# Fitting a nanobody to a charged surface on dUTP diphosphatase

This site on dUTP diphosphatase mixes several basic side chains with an aspartate, exposed backbone and small hydrophobic patches. Burying charged or polar groups strips away their water, so a binder must supply suitable partners while also matching the surface's shape.

Target sequence: MELKIERTEEAKRINLPLPLYQHEGDAGFDLRSAKQCVIQKGTRQTIPTGIKIAIPSGYFGLVKDRSGLASKHGIHTLAGVIDSGYRGEVAVVLHNFAEEDFTIDVGMRIAQLLIVPVVCVKIKETSLDETSRGADGWGSTGHK

Starting nanobody: EVQLVESGGGLVQAGGSLRLSCVASGIKASDLDLAWYRQPPGNERDWVATIDGDFILIADSVKGRFTVSRDNAKNTLYLQMNSLEPEDTATYYCWDSFEQIWGQGTLVTVSS

Predicted starting complex, target first:
Amino acid sequence: MELKIERTEEAKRINLPLPLYQHEGDAGFDLRSAKQCVIQKGTRQTIPTGIKIAIPSGYFGLVKDRSGLASKHGIHTLAGVIDSGYRGEVAVVLHNFAEEDFTIDVGMRIAQLLIVPVVCVKIKETSLDETSRGADGWGSTGHK
Amino acid sequence: EVQLVESGGGLVQAGGSLRLSCVASGIKASDLDLAWYRQPPGNERDWVATIDGDFILIADSVKGRFTVSRDNAKNTLYLQMNSLEPEDTATYYCWDSFEQIWGQGTLVTVSS
């Protein structure tokens, strides 16, 4: 399976590299910032990545934290579901939960992208059958 | 504790060359996201160059004159500056974006 990627004109101009899986077996590949910016303490920024992607039908893109930025600097991703039909530039929304400003450099790895299988269901309202779990989470009184 | 120490600055005539060094300690070179910045007198810091293990980015203002490299065995980032011009006069800083730290800076003065 291939993921088709197109760089934006700005990413081509600055020679921003295509994303790669860093290690064999990684769940996601790194997304890099296409711009320099500062995320002020307690605020968020939407950061362009310089790429557009064509996610195959039956899959979606999931943007998640770069774990080191989350654990060391309190940088956390917001949103992050990319539908297979989306052809705009991939952007990363980052919130800074720390007490100090955080600087994003051009080319800095700021998040990761996972390509995840997804099931689309038909939604049907109906009466639900009973299960041993029931509405209590653990079922009848003998399940405590 | 991660520390970055720059060296190699000095006075040079226009057209000359200098090689700056940034020695990183307290972290492996492979874990560093290192860059060079410069701050001209009375101005803000400007990005100059970045090296990641996979790629090199150079600012348009110095492209063709400056190159960046690293020596992982010495945990050292280099900035080779050629064809220096008076407008390249600045304090040059090493920066690690992952740790969010600066070095102390090294002054480069280019005389005409």
């Amino acid at each position: 399976m291939e993921l088709k990627i197109e760089r934006t004109e700005e990413a081509k101009r600055i020679n921003l590299p295509l994303p790669l899986y860093q290690h064999e077996g990684d769940a996601g590949f790194d997304l890099r910032s296409a711009k320099q910016c500062v995320i002020q303490k307690g605020t968020r920024q939407t950061i362009p990545t310089g790429i557009k992607i064509a996610i195959p039908s039956g899959y979606f893109g999931l943007v998640k934290d770069r774990s080191g930025l989350a654990s060391k600097h309190g940088i956390h991703t917001l949103a992050g579901v990319i539908d297979s039909g989306y052809r705009g530039e991939v952007a990363v929304v980052l919130h800074n939960f720390a007490e100090e400003d955080f600087t994003i450099d051009v080319g800095m790895r700021i998040a990761q992208l996972l390509i995840v299988p997804v099931v689309c269901v038909k939604i049907k309202e109906t009466s639900l059958d009973e299960t041993s779990r029931g509405a209590d989470g653990w079922g009848s009184t003998g399940h405590k | 504790e991660v520390q970055l120490v720059e060296s190699g600055g000095g006075l040079v005539q226009a057209g000359g060359s200098l090689r700056l060094s940034c020695v990183a300690s307290g972290i492996k070179a492979s874990d560093l996201d290192l860059a060079w910045y410069r701050q001209p007198p009375g101005n803000e810091r400007d990005w100059v160059a970045t090296i990641d293990g996979d790629f090199i980015l150079i600012a348009d203002s110095v492209k063709g004159r400056f190159t960046v490299s690293r020596d992982n065995a010495k945990n050292t980032l280099y900035l080779q500056m050629n064809s220096l011009e008076p407008e390249d006069t600045a304090t040059y800083y090493c920066w690690d974006s992952f740790e969010q730290i600066w070095g102390q800076g090294t002054l480069v003065t280019v005389s005409s």

All structures and binding effects here come from computational prediction, and none has been measured. Numbering runs sequentially along each chain, without an antibody numbering scheme. Each round makes two swaps in the binder and is compared with the reference, the best design so far. Because swaps come in pairs, explanations are inferences.

## Round 1: D52W and Q100A

With D52W in CDR2 and Q100A in CDR3, predicted affinity is far lower. In the reference, binder Asp52 forms salt bridges with target Arg32 and Arg109, while binder Gln100 lies against target His73, Phe102 and Thr103 and hydrogen-bonds to the Thr103 backbone. Neither replacement can reproduce that polar chemistry. The variant cannot be placed reliably on the target, so its contacts are unknown, and both swaps are dropped.

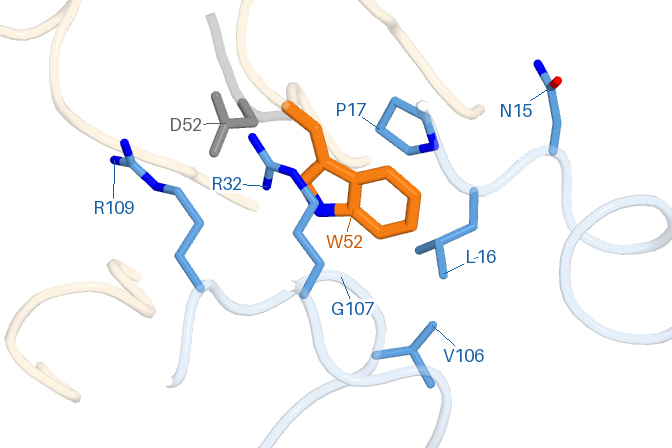
D52W near target Pro17, Arg32 and Arg109, with the old side chain gray, the new one orange and target residues blue. In every panel, a dashed line is a polar contact in that particular model; only those that persist from model to model count as bonds in the text.

## Round 2: L57M and S97D

Computed binding goes down with L57M in CDR2 and S97D in CDR3. Binder residue 57 leaves target Val106 for Leu16, Pro17 and Gly107. The binder's new Asp97 still touches target Met108 but sits close to target Asp105, and repulsion between these carboxylates is a plausible cost. The reference stays.

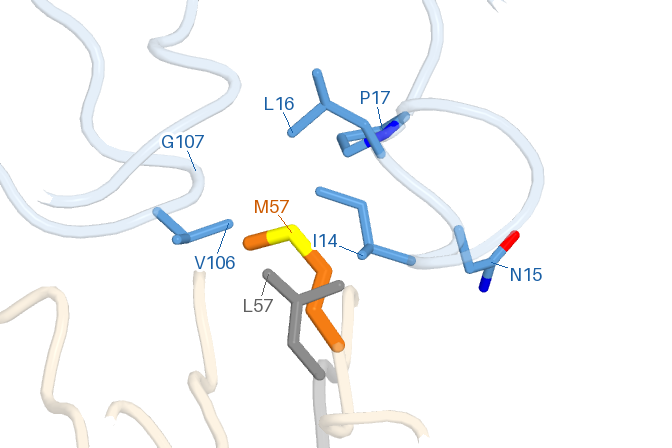
L57M beside target Leu16, Pro17, Val106 and Gly107.

## Round 3: S97R and F98S

The CDR3 swaps S97R and F98S leave predicted affinity about level. Binder Arg97 gains a salt bridge to target Asp105 and a hydrogen bond to the Val106 backbone, but approaches the like-charged Arg32. Binder Ser98 keeps a backbone hydrogen bond to target His73 while losing the phenyl ring's contacts with Arg66, Gly68 and Leu69. Gains and losses may cancel, and neither swap is kept.

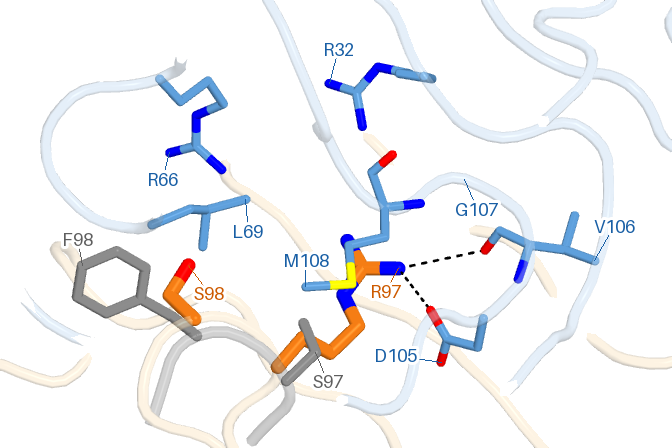
S97R and F98S among target Arg32, Arg66, Leu69 and Asp105.

## Round 4: D52F and F55Y

Computed binding holds roughly steady when CDR2 takes D52F and F55Y. Binder Phe52 gives up the salt bridges and instead rests against target Pro17, Arg32 and Gly107. Binder Tyr55 retains target Pro17 but loses Arg32. Nonpolar contact can apparently substitute for charge at position 52, so lost salt bridges alone may not explain round 1. The reference is unchanged.

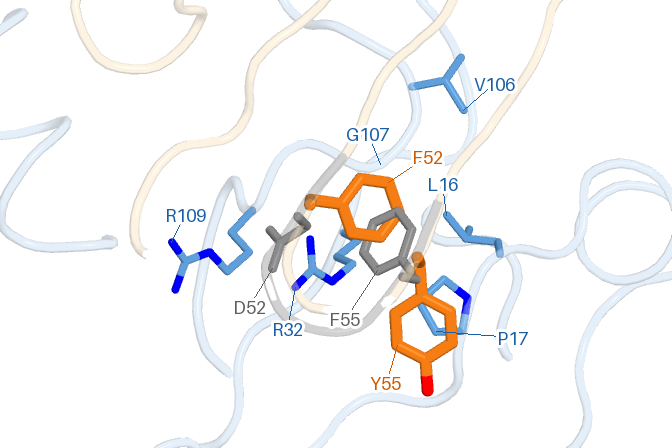
D52F and F55Y with target Pro17, Arg32, Gly107 and Arg109.

## Round 5: D33W and F55R

Combining D33W in CDR1 with F55R in CDR2 is predicted to diminish binding. Binder residue 33 trades salt bridges to target Arg66 and Arg109 for contact with Gly107 and Met108. Binder Arg55 hydrogen-bonds to the target's Leu18 backbone, but brings positive charge near Arg32. Removing an acid and adding a base probably suits this arginine-rich patch poorly, and the pair is discarded.

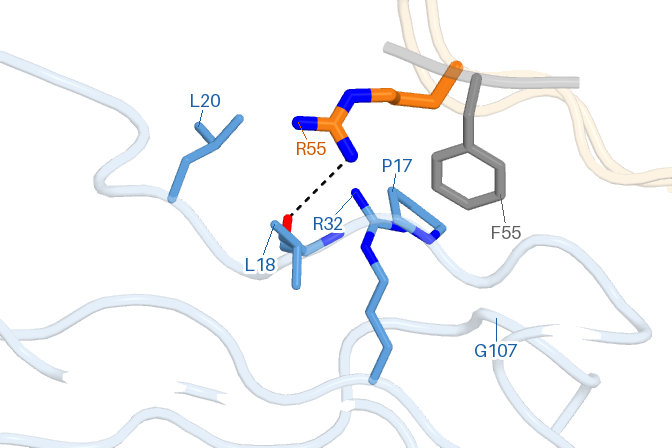
F55R near target Pro17, Leu18 and Arg32.

## Round 6: D33K and D52E

D33K and D52E together make little difference to predicted affinity. Binder Glu52 preserves the salt bridges to target Arg32 and Arg109, while binder Lys33 finds no stable partner. This suggests that the acid at position 33 is dispensable, although a new contact between binder Trp47 and target Val106 may compensate. The starting design remains the reference.

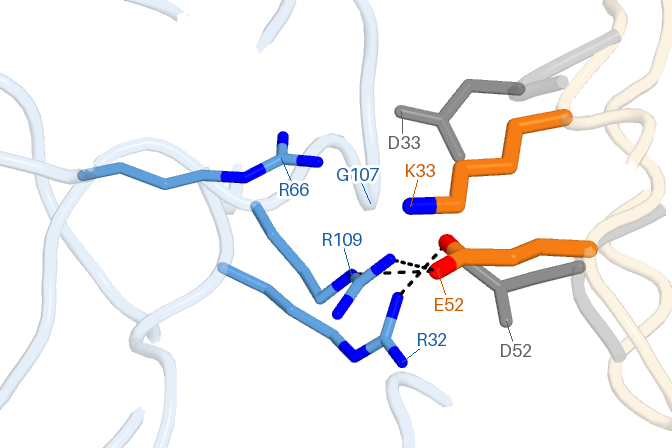
D33K and D52E facing target Arg32, Arg66 and Arg109.

## Round 7: W95R and E99D

After W95R and E99D in CDR3, predicted affinity is much higher. Binder Trp95 already touches target Thr103 and hydrogen-bonds to Asp105. Arginine in its place makes a salt bridge with that aspartate and a hydrogen bond to the Thr103 backbone. The shorter binder Asp99 keeps the salt bridge to target Lys72.

In the binder's framework, Tyr37 and Trp47 now reach target Gln36, and Trp47 also meets Val106. Better charge pairing and closer seating may both contribute. This design becomes the reference.

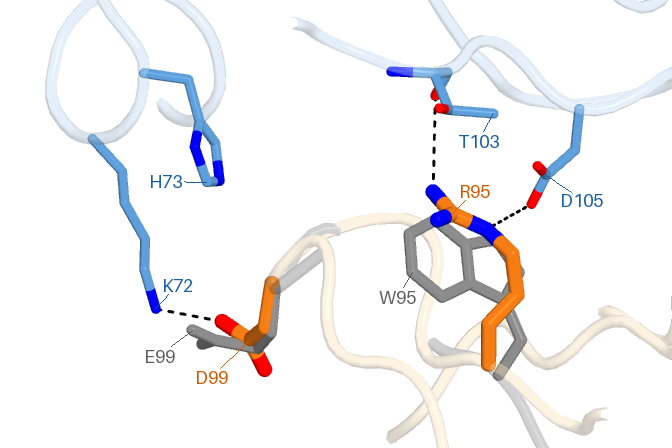
W95R and E99D with target Lys72, Thr103 and Asp105.

## Round 8: F55L and F98D

F55L and F98D are predicted to boost binding. Binder Leu55 covers target Pro17 and Arg32, just as phenylalanine does. Binder Asp98 adds a salt bridge to target Arg66 while retaining contact with Leu69 and the backbone hydrogen bond to His73. That new charge pair is the likeliest benefit, though it is not tested alone. Both swaps carry forward.

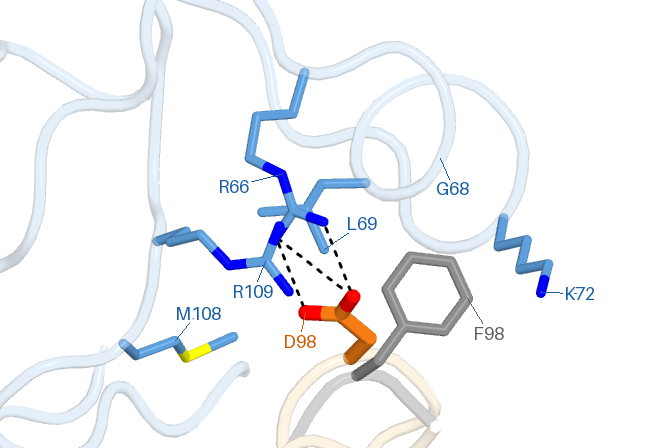
F98D beside target Arg66, Gly68 and Leu69.

## Round 9: A29I and D33Q

With A29I and D33Q in CDR1, computed binding goes up. Binder residue 29 has no lasting target contact in either form. Binder Gln33 replaces a salt bridge to target Arg109 with a hydrogen bond to its backbone, and nestles against Met108 and Arg109. The closer fit could help, as could an indirect effect of Ile29 on the loop. The reference now includes both.

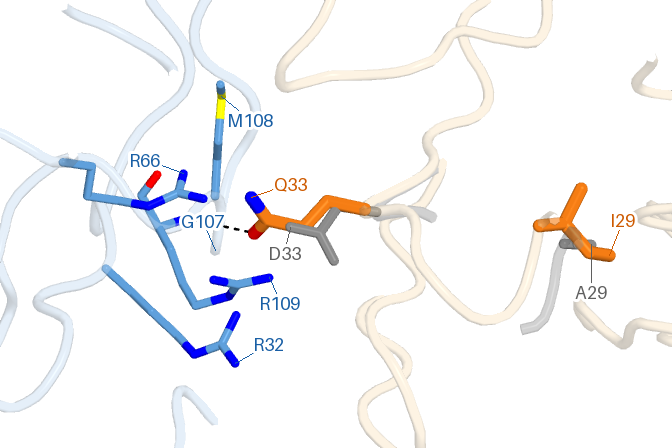
D33Q and A29I, with target Met108 and Arg109 among the residues drawn.

## Round 10: Q33D and R95K

Predicted affinity barely moves with Q33D and R95K. Binder Asp33 recovers its salt bridge to target Arg109, and binder Lys95 reproduces arginine's interactions with target Thr103 and Asp105. Either base seems to serve at position 95, and the result cautions against crediting round 9 to glutamine alone. Neither swap is adopted.

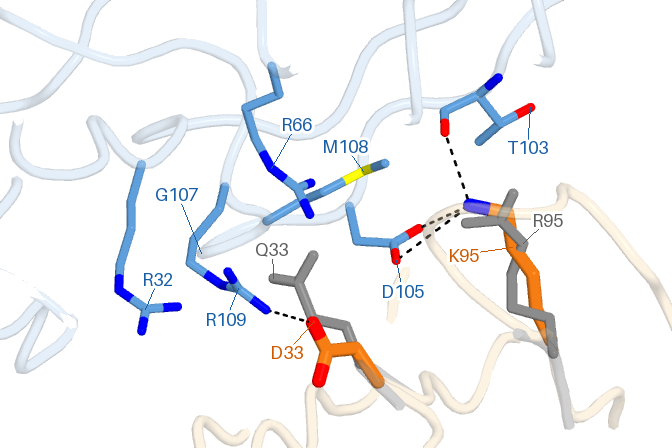
R95K and Q33D near target Thr103, Asp105 and Arg109.

## Round 11: T50R and D98E

T50R in CDR2 and D98E in CDR3 send computed binding sharply down. Binder Arg50 keeps threonine's hydrogen bond to the target's Val106 backbone and adds a salt bridge to Asp105. Binder Glu98 still pairs with target Arg66 but loses Leu69. Meanwhile, binder Trp47 slips off target Gln36 and Asp105, and binder Leu57 off Val106. The longer side chains may disturb the fit more than an extra salt bridge can repay. The reference stands.

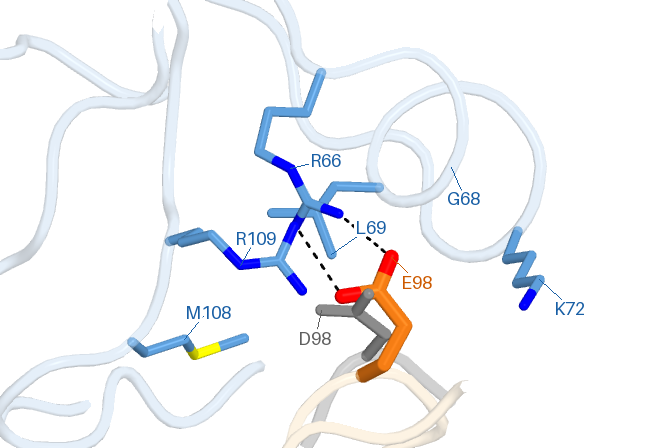
D98E next to target Arg66 and Leu69.

## Round 12: A35P and D52N

Predicted affinity is much lower with A35P in CDR1 and D52N. Binder Pro35 presses closer to target Asp105, while binder Asn52 loses the salt bridges and only grazes target Arg32, Gly107 and Arg109. Asparagine offers neither glutamate's charge nor phenylalanine's broad surface, which may explain the drop. Proline could also distort the binder's backbone. Both swaps are set aside.

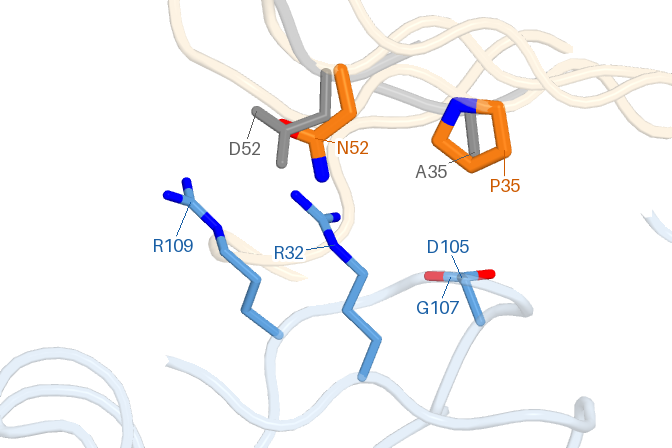
D52N and A35P with target Arg32, Asp105 and Arg109.

## Round 13: T50Y and R95S

Under T50Y and R95S, computed binding is essentially unchanged. Binder Ser95 no longer engages target Thr103 or Asp105. Binder Tyr50 gives up the hydrogen bond to target Val106, but spreads over Asp105, Gly107 and Met108 and hydrogen-bonds to Arg32 and the Gly107 backbone. Its gains plausibly offset the missing arginine. The reference keeps Thr50 and Arg95.

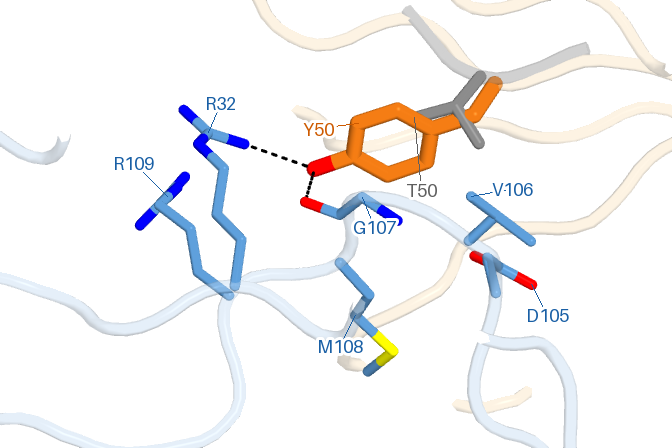
T50Y among target Arg32, Asp105, Gly107 and Met108.

## Round 14: L55K and S97W

The pair L55K and S97W is predicted to diminish binding greatly. Binder Lys55 keeps target Pro17 but loses Arg32. Binder Trp97 sacrifices serine's hydrogen bond to target Asp105 and wedges among residues including Leu69, Phe102, Met108 and Ile110. Binder Tyr37, Trp47 and Asp98 all lose contacts, suggesting that the bulky ring shifts the interface. Lysine may also be unwelcome in this basic region. Neither swap is retained.

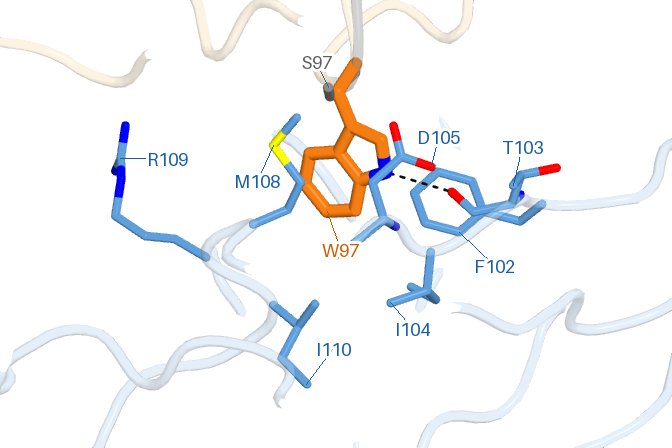
S97W surrounded by target Phe102, Ile104, Asp105, Met108 and Ile110.

## Round 15: L55Y and S97T

L55Y with S97T gives a lower predicted affinity. Binder Tyr55 touches target Pro17 but not Arg32. Binder Thr97 contacts target Asp105 and Met108 without serine's hydrogen bond. Tyr55 appeared in a neutral pair in round 4, so suspicion leans toward threonine's extra methyl group, though the background differs. The reference holds.

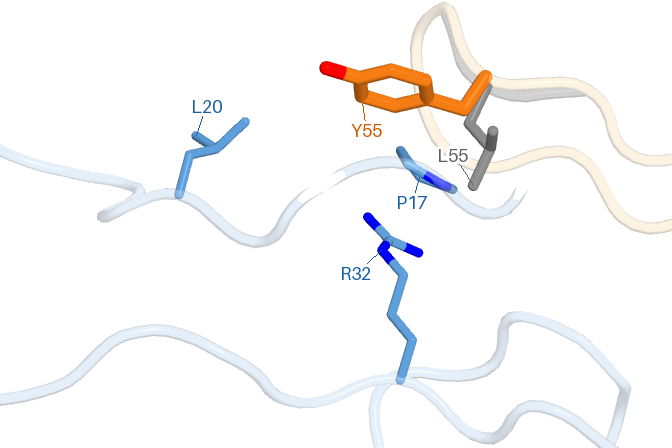
L55Y near target Pro17, Leu20 and Arg32.

## The final design

The best design comes from round 9 and carries A29I, D33Q, F55L, W95R, F98D and E99D. Its predicted affinity is far higher than the starting design's, and its interface is modelled with confidence.

Final sequence: EVQLVESGGGLVQAGGSLRLSCVASGIKISDLQLAWYRQPPGNERDWVATIDGDLILIADSVKGRFTVSRDNAKNTLYLQMNSLEPEDTATYYCRDSDDQIWGQGTLVTVSS

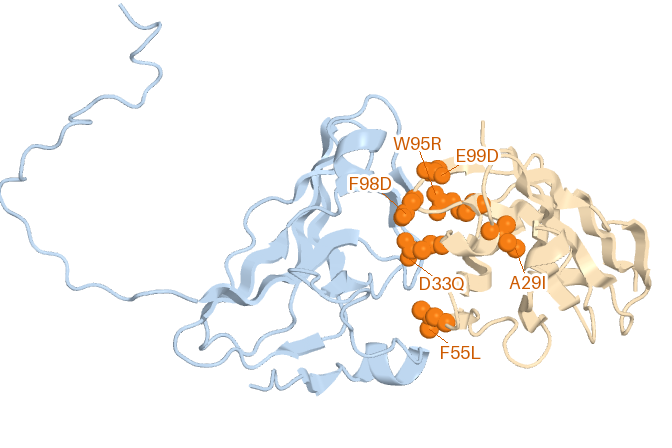
The final complex, with the target pale blue, the binder pale orange and side chains that differ from the start as orange spheres.

## What this target wants from a binder

The predictions favor charges matched to their local partners: aspartates at binder positions 98 and 99 for target Arg66 and Lys72, and arginine or lysine at 95 for target Asp105. Binder position 52 suits an acid facing target Arg32 and Arg109, although phenylalanine is tolerated alongside Tyr55. Binder Asp60 pairs with target Arg13 but is never varied.

Around these charges, the favored binder has a small serine at 97, glutamine or aspartate at 33, and Thr50 and Gln100 hydrogen-bonding to target backbone. Its Leu55 covers target Pro17 and Arg32, while its Tyr37, Trp47 and Leu57 span target Gln36, Asp105 and Val106.

With the caveat that every swap has a partner, the predictions argue against a base at binder position 55, an acid, β-branch or large ring at 97, and the pairs D52W with Q100A, A35P with D52N, and T50R with D98E. They favor added contacts mainly when the surrounding fit survives.